# A nanobody against a DUF2283 protein

The target is a DUF2283 domain-containing protein from Pseudomonadaceae. Its site combines strands with a helical surface, and mixes hydrophobic side chains with glutamates.

Target sequence: MEIAIEHHGLRLTLEVYSEDGVDLFTFAGAESIDAPYDVREVGKLLERDAFEIERLGHEELDRVRSINRFDFEESRAA

Starting nanobody: QVQLVESGGSLVQPGGSLRLSCAASGRTSRLEAMGWFRQAPGKEREFVAAIFLGLGTTNYADSAKGRFTLSRDNTKNTVYLQMNSLKPDDTAVYYCAAIRGIKSTSSESNYAYWGQGTQVTVSS

Folding the sequences together gives this model.
């Protein structure tokens, strides 16, 4: 499953996976919203802002899961 | 689970060069970064260098900048630390480590997997 977040003028694509009951993110790509990006800047951003990027990833994952939660609970009643 | 195996530690003269390798095996497709730490006798383990496996971008401790180069082999999940201009102060056990998930690479506590270490000795 992939999600996307916006951070410092980039769209960051994160692949979501679970390990030991914890949701984790793997960096899967970046696109500049307005200009070409430099891969060195993405690496600096991942290092500098790792906590914020992880936080934004969890917020987006929660948003996506809340949309799907209704359908899961209906199917479980069967 | 991920297993990390270091190799290449040796005795070398001051000014010499050495290349360390770390091979990752097991469930390696989710590793975000791999890095090297070192621990000299009587000292705390310290960060040396790390590489984001997807991007290939590197982060170096000040003591490594300009002398050490970290690279990767994507087909085998192996990273290499090329150490040049070695000094007696570089004498330590060098540990390979790996991160799952997006985390700062310079903090030891963010690393989930650790190798057993390889000894590097720089002495005349």
């Amino acid at each position: 499953m992939e999600i996307a977040i916006e951070h410092h003028g980039l769209r960051l694509t994160l692949e979501v996976y679970s390990e030991d009951g914890v949701d984790l993110f793997t960096f899967a790509g970046a696109e500049s919203i307005d200009a070409p990006y430099d891969v060195r800047e993405v690496g600096k951003l991942l290092e500098r802002d790792a906590f914020e990027i992880e936080r934004l990833g969890h917020e987006e994952l929660d948003r996506v899961r809340s949309i799907n939660r209704f359908d899961f609970e209906e199917s479980r009643a069967a | 689970q991920v297993q990390l195996v270091e190799s290449g530690g040796s005795l070398v003269q001051p000014g010499g060069s050495l290349r360390l390798s770390c091979a990752a095996s097991g469930r390696t497709s989710r590793l975000e970064a791999m890095g090297w730490f070192r621990q000299a006798p009587g000292k705390e383990r310290e960060f040396v260098a790390a590489i984001f496996l997807g991007l290939g971008t590197t982060n170096y401790a000040d003591s490594a900048k300009g002398r050490f180069t970290l690279s990767r082999d994507n087909t085998k999940n192996t990273v290499y630390l090329q150490m040049n201009s070695l000094k007696p102060d570089d004498t330590a056990v060098y540990y390979c480590a790996a991160i799952r998930g997006i985390k700062s690479t310079s903090s030891e506590s963010n690393y989930a997997y650790w190798g057993q270490g390889t000894q590097v000795t720089v002495s005349s």

The structures and every shift in binding described here come from computation, not experiment. Numbering runs sequentially along each chain, without an antibody scheme. Each round changes the binder and compares it with the parent, the best design so far.

## CDR1 and CDR2 around target Phe27

Round 1 makes E32N in CDR1, where Glu32 hydrogen-bonds to the backbone of target Phe27. The change is expected to enhance affinity and is kept. Asn32 retains the bond and also rests against target Thr26; a shorter, neutral side chain probably fits this strand better.

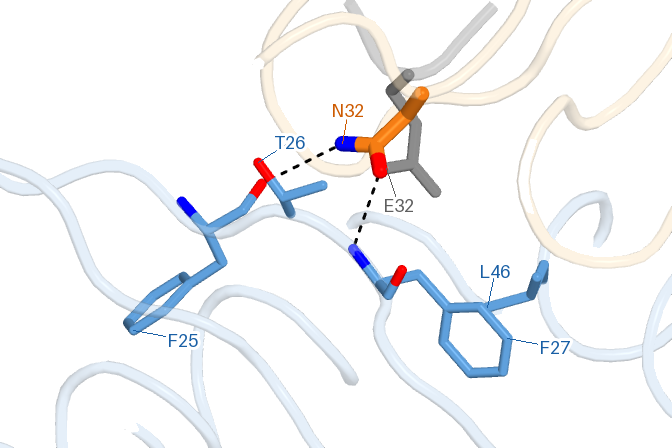
E32N, with the old side chain gray, the new orange, and target Phe25, Thr26, Phe27 and Leu46 blue. Each close-up shows one of several predicted models, with close polar atoms joined by dashes; a bond that most other predictions lack is treated as absent in the text.

Round 2 tries L55I in CDR2, where Leu55 lies against target Phe27. Predicted binding is essentially unchanged, and leucine stays. Ile55 also reaches target Val39 and Val42, without evident benefit.

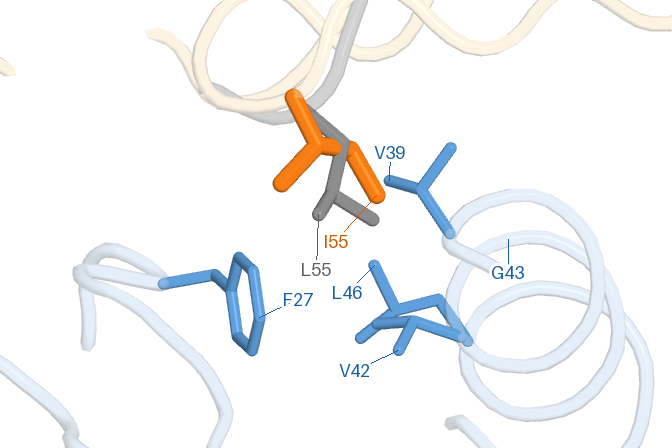
L55I beside target Phe27, Val39 and Val42.

In round 3, N32Q lengthens the amide that meets target Thr26 and Phe27. The variant ranks lower. Gln32 keeps both contacts, while binder Arg30 loses a salt bridge to target Glu19 and binder Arg100 gains one to target Asp20. Since glutamine and glutamate both trail asparagine, length may matter more than charge.

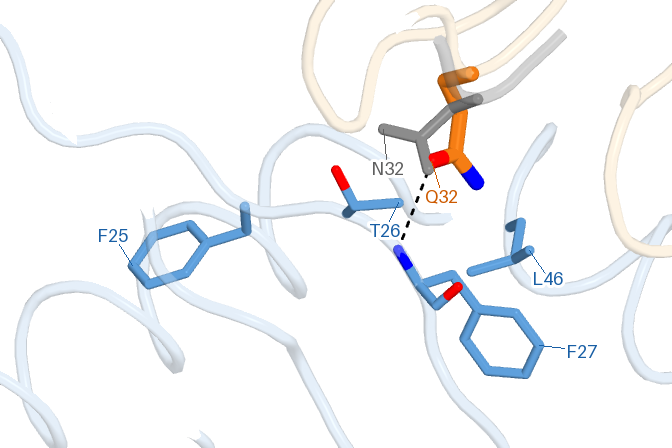
N32Q beside target Thr26 and Phe27.

Round 4 brings L55M to the leucine touching target Phe27. The result is a large predicted loss. Met55 keeps that contact and adds target Tyr37, so this spot may prefer the compact branching of leucine or isoleucine to a flexible chain.

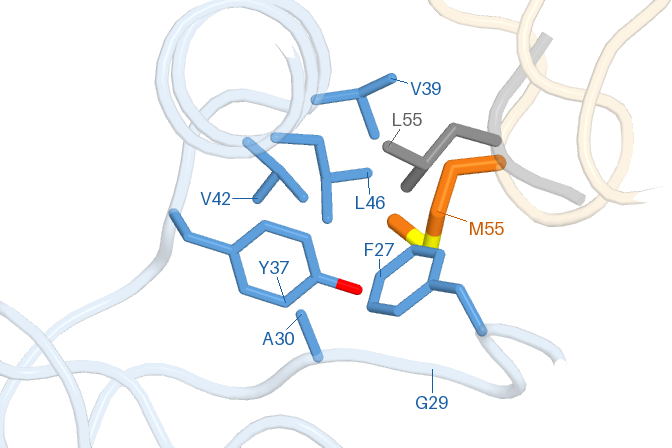
L55M among target Phe27, Tyr37 and Val39.

## CDR3 and the helical glutamates

Round 5 tests K103F, replacing a lysine that only grazes target Ala50. It is computed to be unfavorable. Phe103 makes the same marginal contact, and binder Ser106 loses a hydrogen bond to target Glu47. The ring apparently finds nowhere to bury itself.

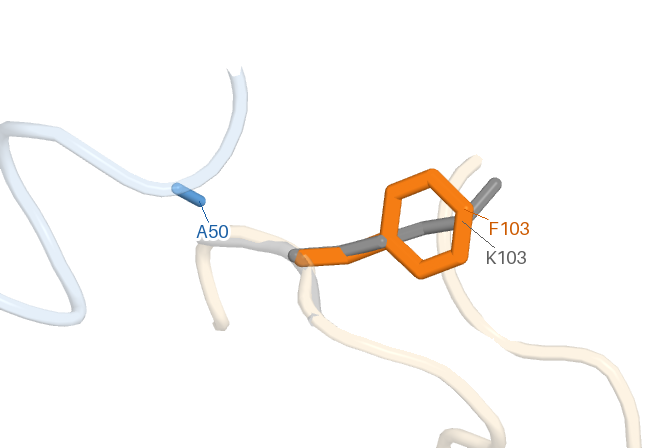
K103F near target Ala50.

Round 6 combines N32E, F52T, K103R and S109E. In the parent, Asn32 meets target Thr26 and Phe27, Phe52 touches target Leu46, Lys103 skims target Ala50, and Ser109 has no lasting partner. The set is predicted to weaken binding. Arg103 forms a salt bridge with target Glu54, but Glu32 lacks the backbone bond, Thr52 and Glu109 make no stable contact, and binder Ser106 releases target Glu47. The losses plausibly outweigh the gains, though no single change can be blamed.

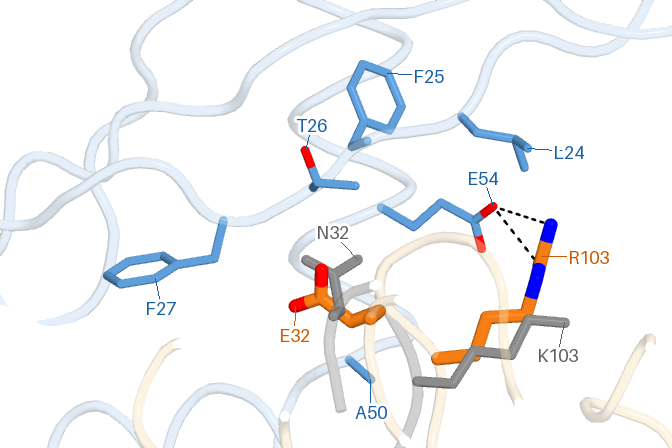
N32E and K103R with target Thr26, Phe27 and Glu54.

Round 7, S106L, replaces a serine that hydrogen-bonds to target Glu47 through both backbone and side chain. It ranks level with the parent, which stays. Leu106 only brushes the glutamate, but binder Phe52 and Thr105 now press against it, perhaps compensating.

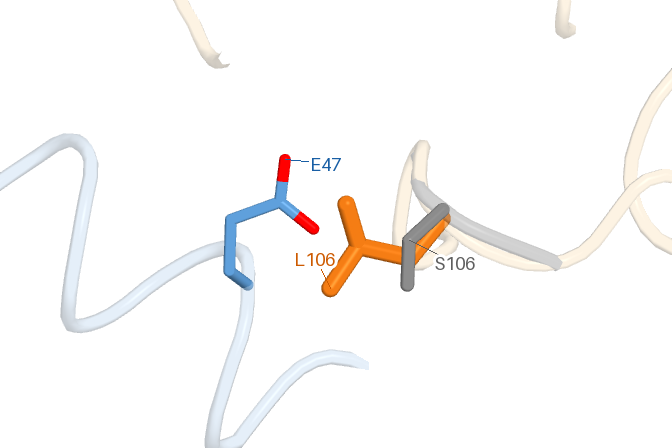
S106L beside target Glu47.

## The CDR1 edge and the wider interface

Round 8 makes S29G at a serine in faint contact with target Thr26. The change is computed to be neutral and is not kept. Gly29 merely skims target Tyr17, consistent with a peripheral position.

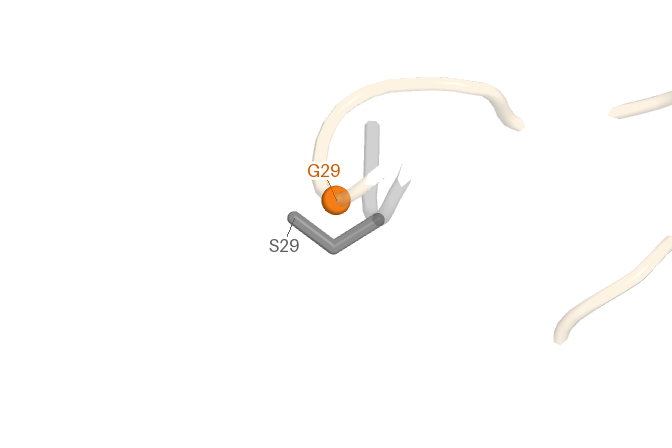
S29G, with no target residue close enough to draw.

Round 9 joins F52N, L55V, T105D and Y111F. Binder Phe52 and Leu55 touch target Leu46 and Phe27 respectively, binder Thr105 hydrogen-bonds to target Glu47, and binder Tyr111 has no consistent contact. Together the changes are expected to reduce affinity greatly. The variant cannot be placed reliably on the target, so contacts offer no explanation. Losing an aromatic ring and putting an acid beside a glutamate are possible causes.

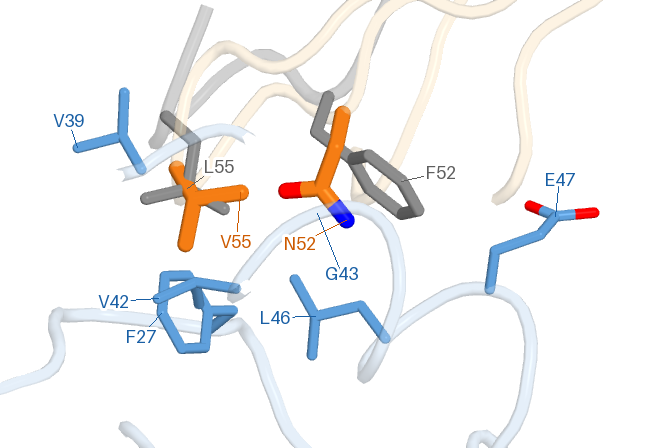
L55V and F52N, laid onto the parent's pose, near target Phe27, Leu46 and Glu47.

Round 10 introduces L31R, N32L, G101T and I102P. Binder Leu31 and Gly101 lightly touch the strands, Asn32 bonds to one, and Ile102 nestles among target Leu14, Phe25, Phe27, Ala50 and Ile53. This variant ranks far lower, and its binding geometry is uncertain. Proline could distort CDR3, and leucine cannot supply asparagine's hydrogen bond, but neither effect is isolated.

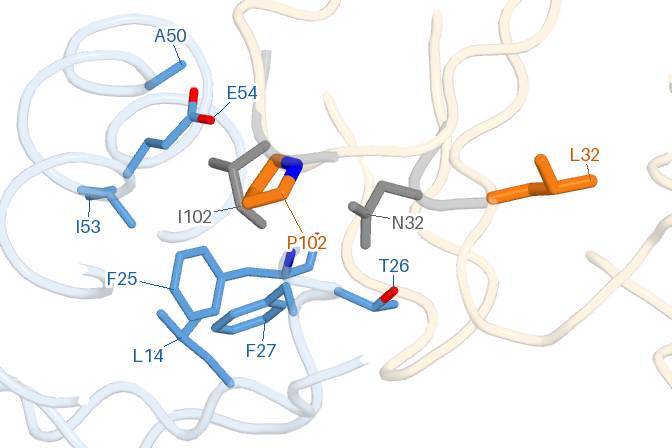
I102P and N32L with target Phe25, Phe27 and Ile53.

Round 11 applies S29N, R30Y, T105K and S106T. Binder Ser29 grazes target Thr26, binder Arg30 engages target Tyr17 and Glu19, and binder Thr105 and Ser106 bond to target Glu47. A large predicted loss follows. Asn29 and Tyr30 lie against target Tyr17, Tyr30 touches target Glu19 without a salt bridge, and Lys105 and Thr106 hold target Glu47, the lysine by a new salt bridge. Binder Ile102 loses target Phe27, suggesting that the combination disturbs hydrophobic packing.

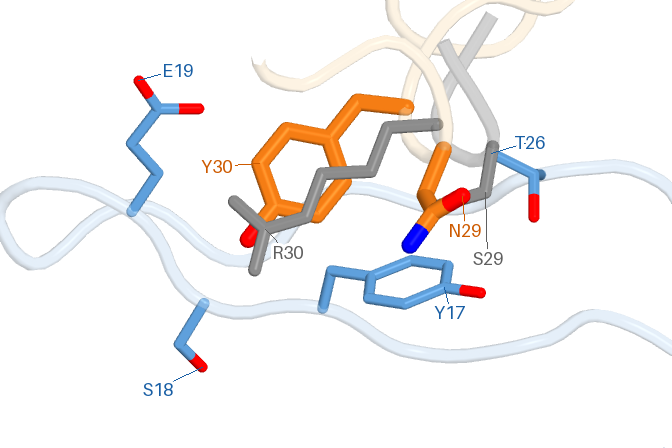
R30Y and S29N beside target Tyr17, Glu19 and Thr26.

## Target Glu47 and the neighboring hydrophobic surface

In round 12, T105V replaces a threonine whose hydroxyl and backbone both bond to target Glu47. The change is predicted to strengthen binding and joins the parent. Val105 keeps only the backbone bond, while binder Asn59 gains packing and a hydrogen bond at target Gly43. A nonpolar residue of similar shape may let the loops settle better against the helix.

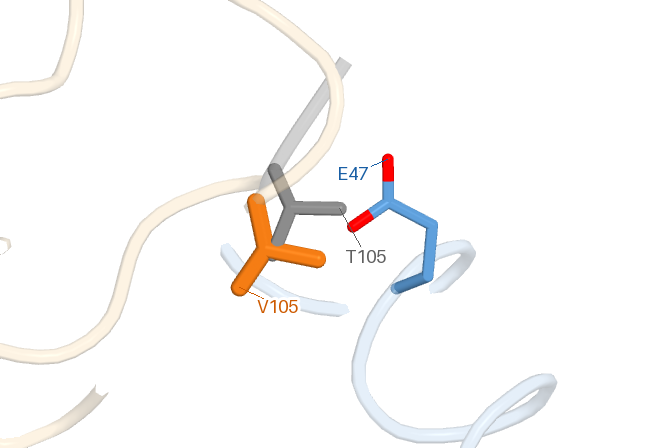
T105V beside target Glu47.

Round 13 tests I102F, enlarging the residue seated among target Leu14, Phe25, Phe27, Ala50, Ile53 and Glu54. It is computed to be unfavorable. Phe102 keeps these neighbors and adds target Leu46 and a backbone bond to target Glu54, but binder Leu55 shifts from target Gly29 and Ala30 toward Val42. The larger ring may displace the surrounding loops.

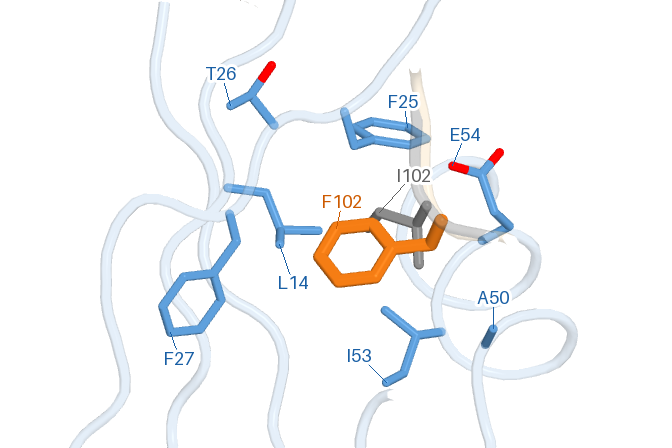
I102F among target Leu14, Phe25, Phe27, Ala50 and Ile53.

Round 14 makes V105H, where valine offers a backbone bond to target Glu47. The variant ranks far lower. His105 preserves the bond and leans on the glutamate, but binder Arg30 loses its backbone bond to target Tyr17 and binder Leu55 shifts. Extra bulk here probably alters how the nanobody sits.

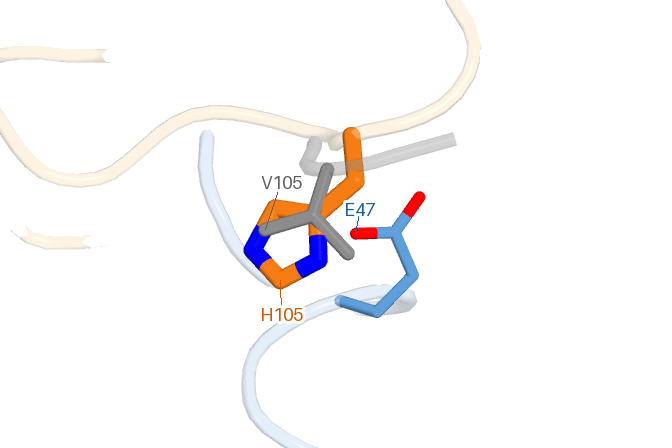
V105H beside target Glu47.

Round 15 combines R30K, F52Y, T57Y and G101S. Binder Arg30 engages target Tyr17 and Glu19, Phe52 touches target Phe27 and Leu46, Thr57 meets target Val42, and Gly101 skims the strands. The outcome is a predicted gain, and all four are carried forward. Tyr52 adds a hydrogen bond to the backbone of target Glu47, and Tyr57 covers target Val39 as well as Val42. Lys30 gives up the salt bridge, Ser101 remains marginal, and binder Arg100 and Ile102 gain backbone bonds to target Tyr17 and Phe25 respectively. The tyrosines plausibly help, but the credit belongs to the set.

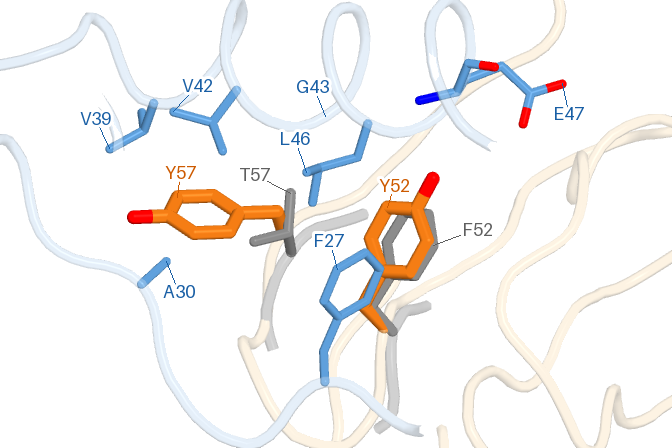
F52Y and T57Y with target Val39, Val42, Leu46 and Glu47.

Round 16 tries S104R at a serine hydrogen-bonded to target Glu47. Expected affinity hardly moves, so the parent stands. Arg104 lies along that glutamate and bonds to the backbone of target Arg48, apparently an even trade.

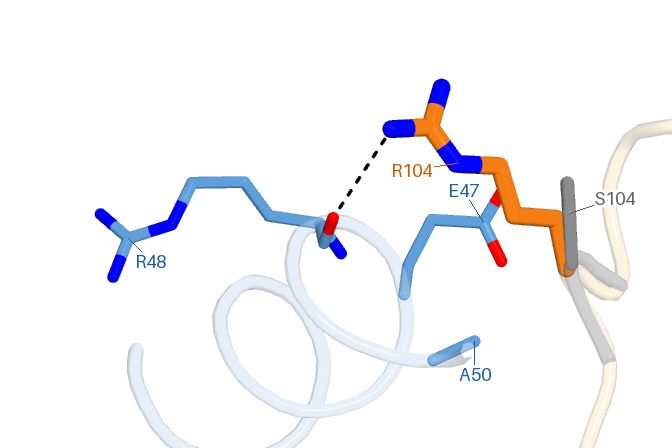
S104R near target Glu47, Arg48 and Ala50.

## The interface as a whole

The best design carries R30K, E32N, F52Y, T57Y, G101S and T105V. It ranks far above the start, and its interface is predicted with confidence.

Final nanobody: QVQLVESGGSLVQPGGSLRLSCAASGRTSKLNAMGWFRQAPGKEREFVAAIYLGLGYTNYADSAKGRFTLSRDNTKNTVYLQMNSLKPDDTAVYYCAAIRSIKSVSSESNYAYWGQGTQVTVSS

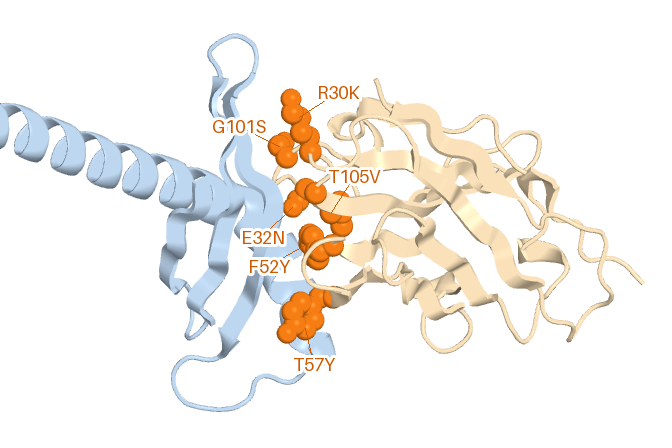
The final complex, target pale blue and binder pale orange, with side chains that differ from the start as orange spheres.

Along the strands, the predictions favor isoleucine at binder position 102, between target Phe25, Phe27 and the helical surface, and a short amide at 32 to bond to the target backbone. Binder Lys30 and Arg100 hold target Tyr17, with the arginine also pairing with target Glu19. In CDR2 they favor leucine or isoleucine at 55 and aromatic residues at 52 and 57, although the tyrosines are tested only within a group. Beside target Glu47 they favor a compact valine at 105, while the serines at 104 and 106 tolerate replacement.

They disfavor longer or bulkier side chains at 32, 102 and 105, methionine at 55 and phenylalanine at 103. On this surface, an added contact or salt bridge is no guarantee of a predicted gain, and side-chain fit appears to matter more.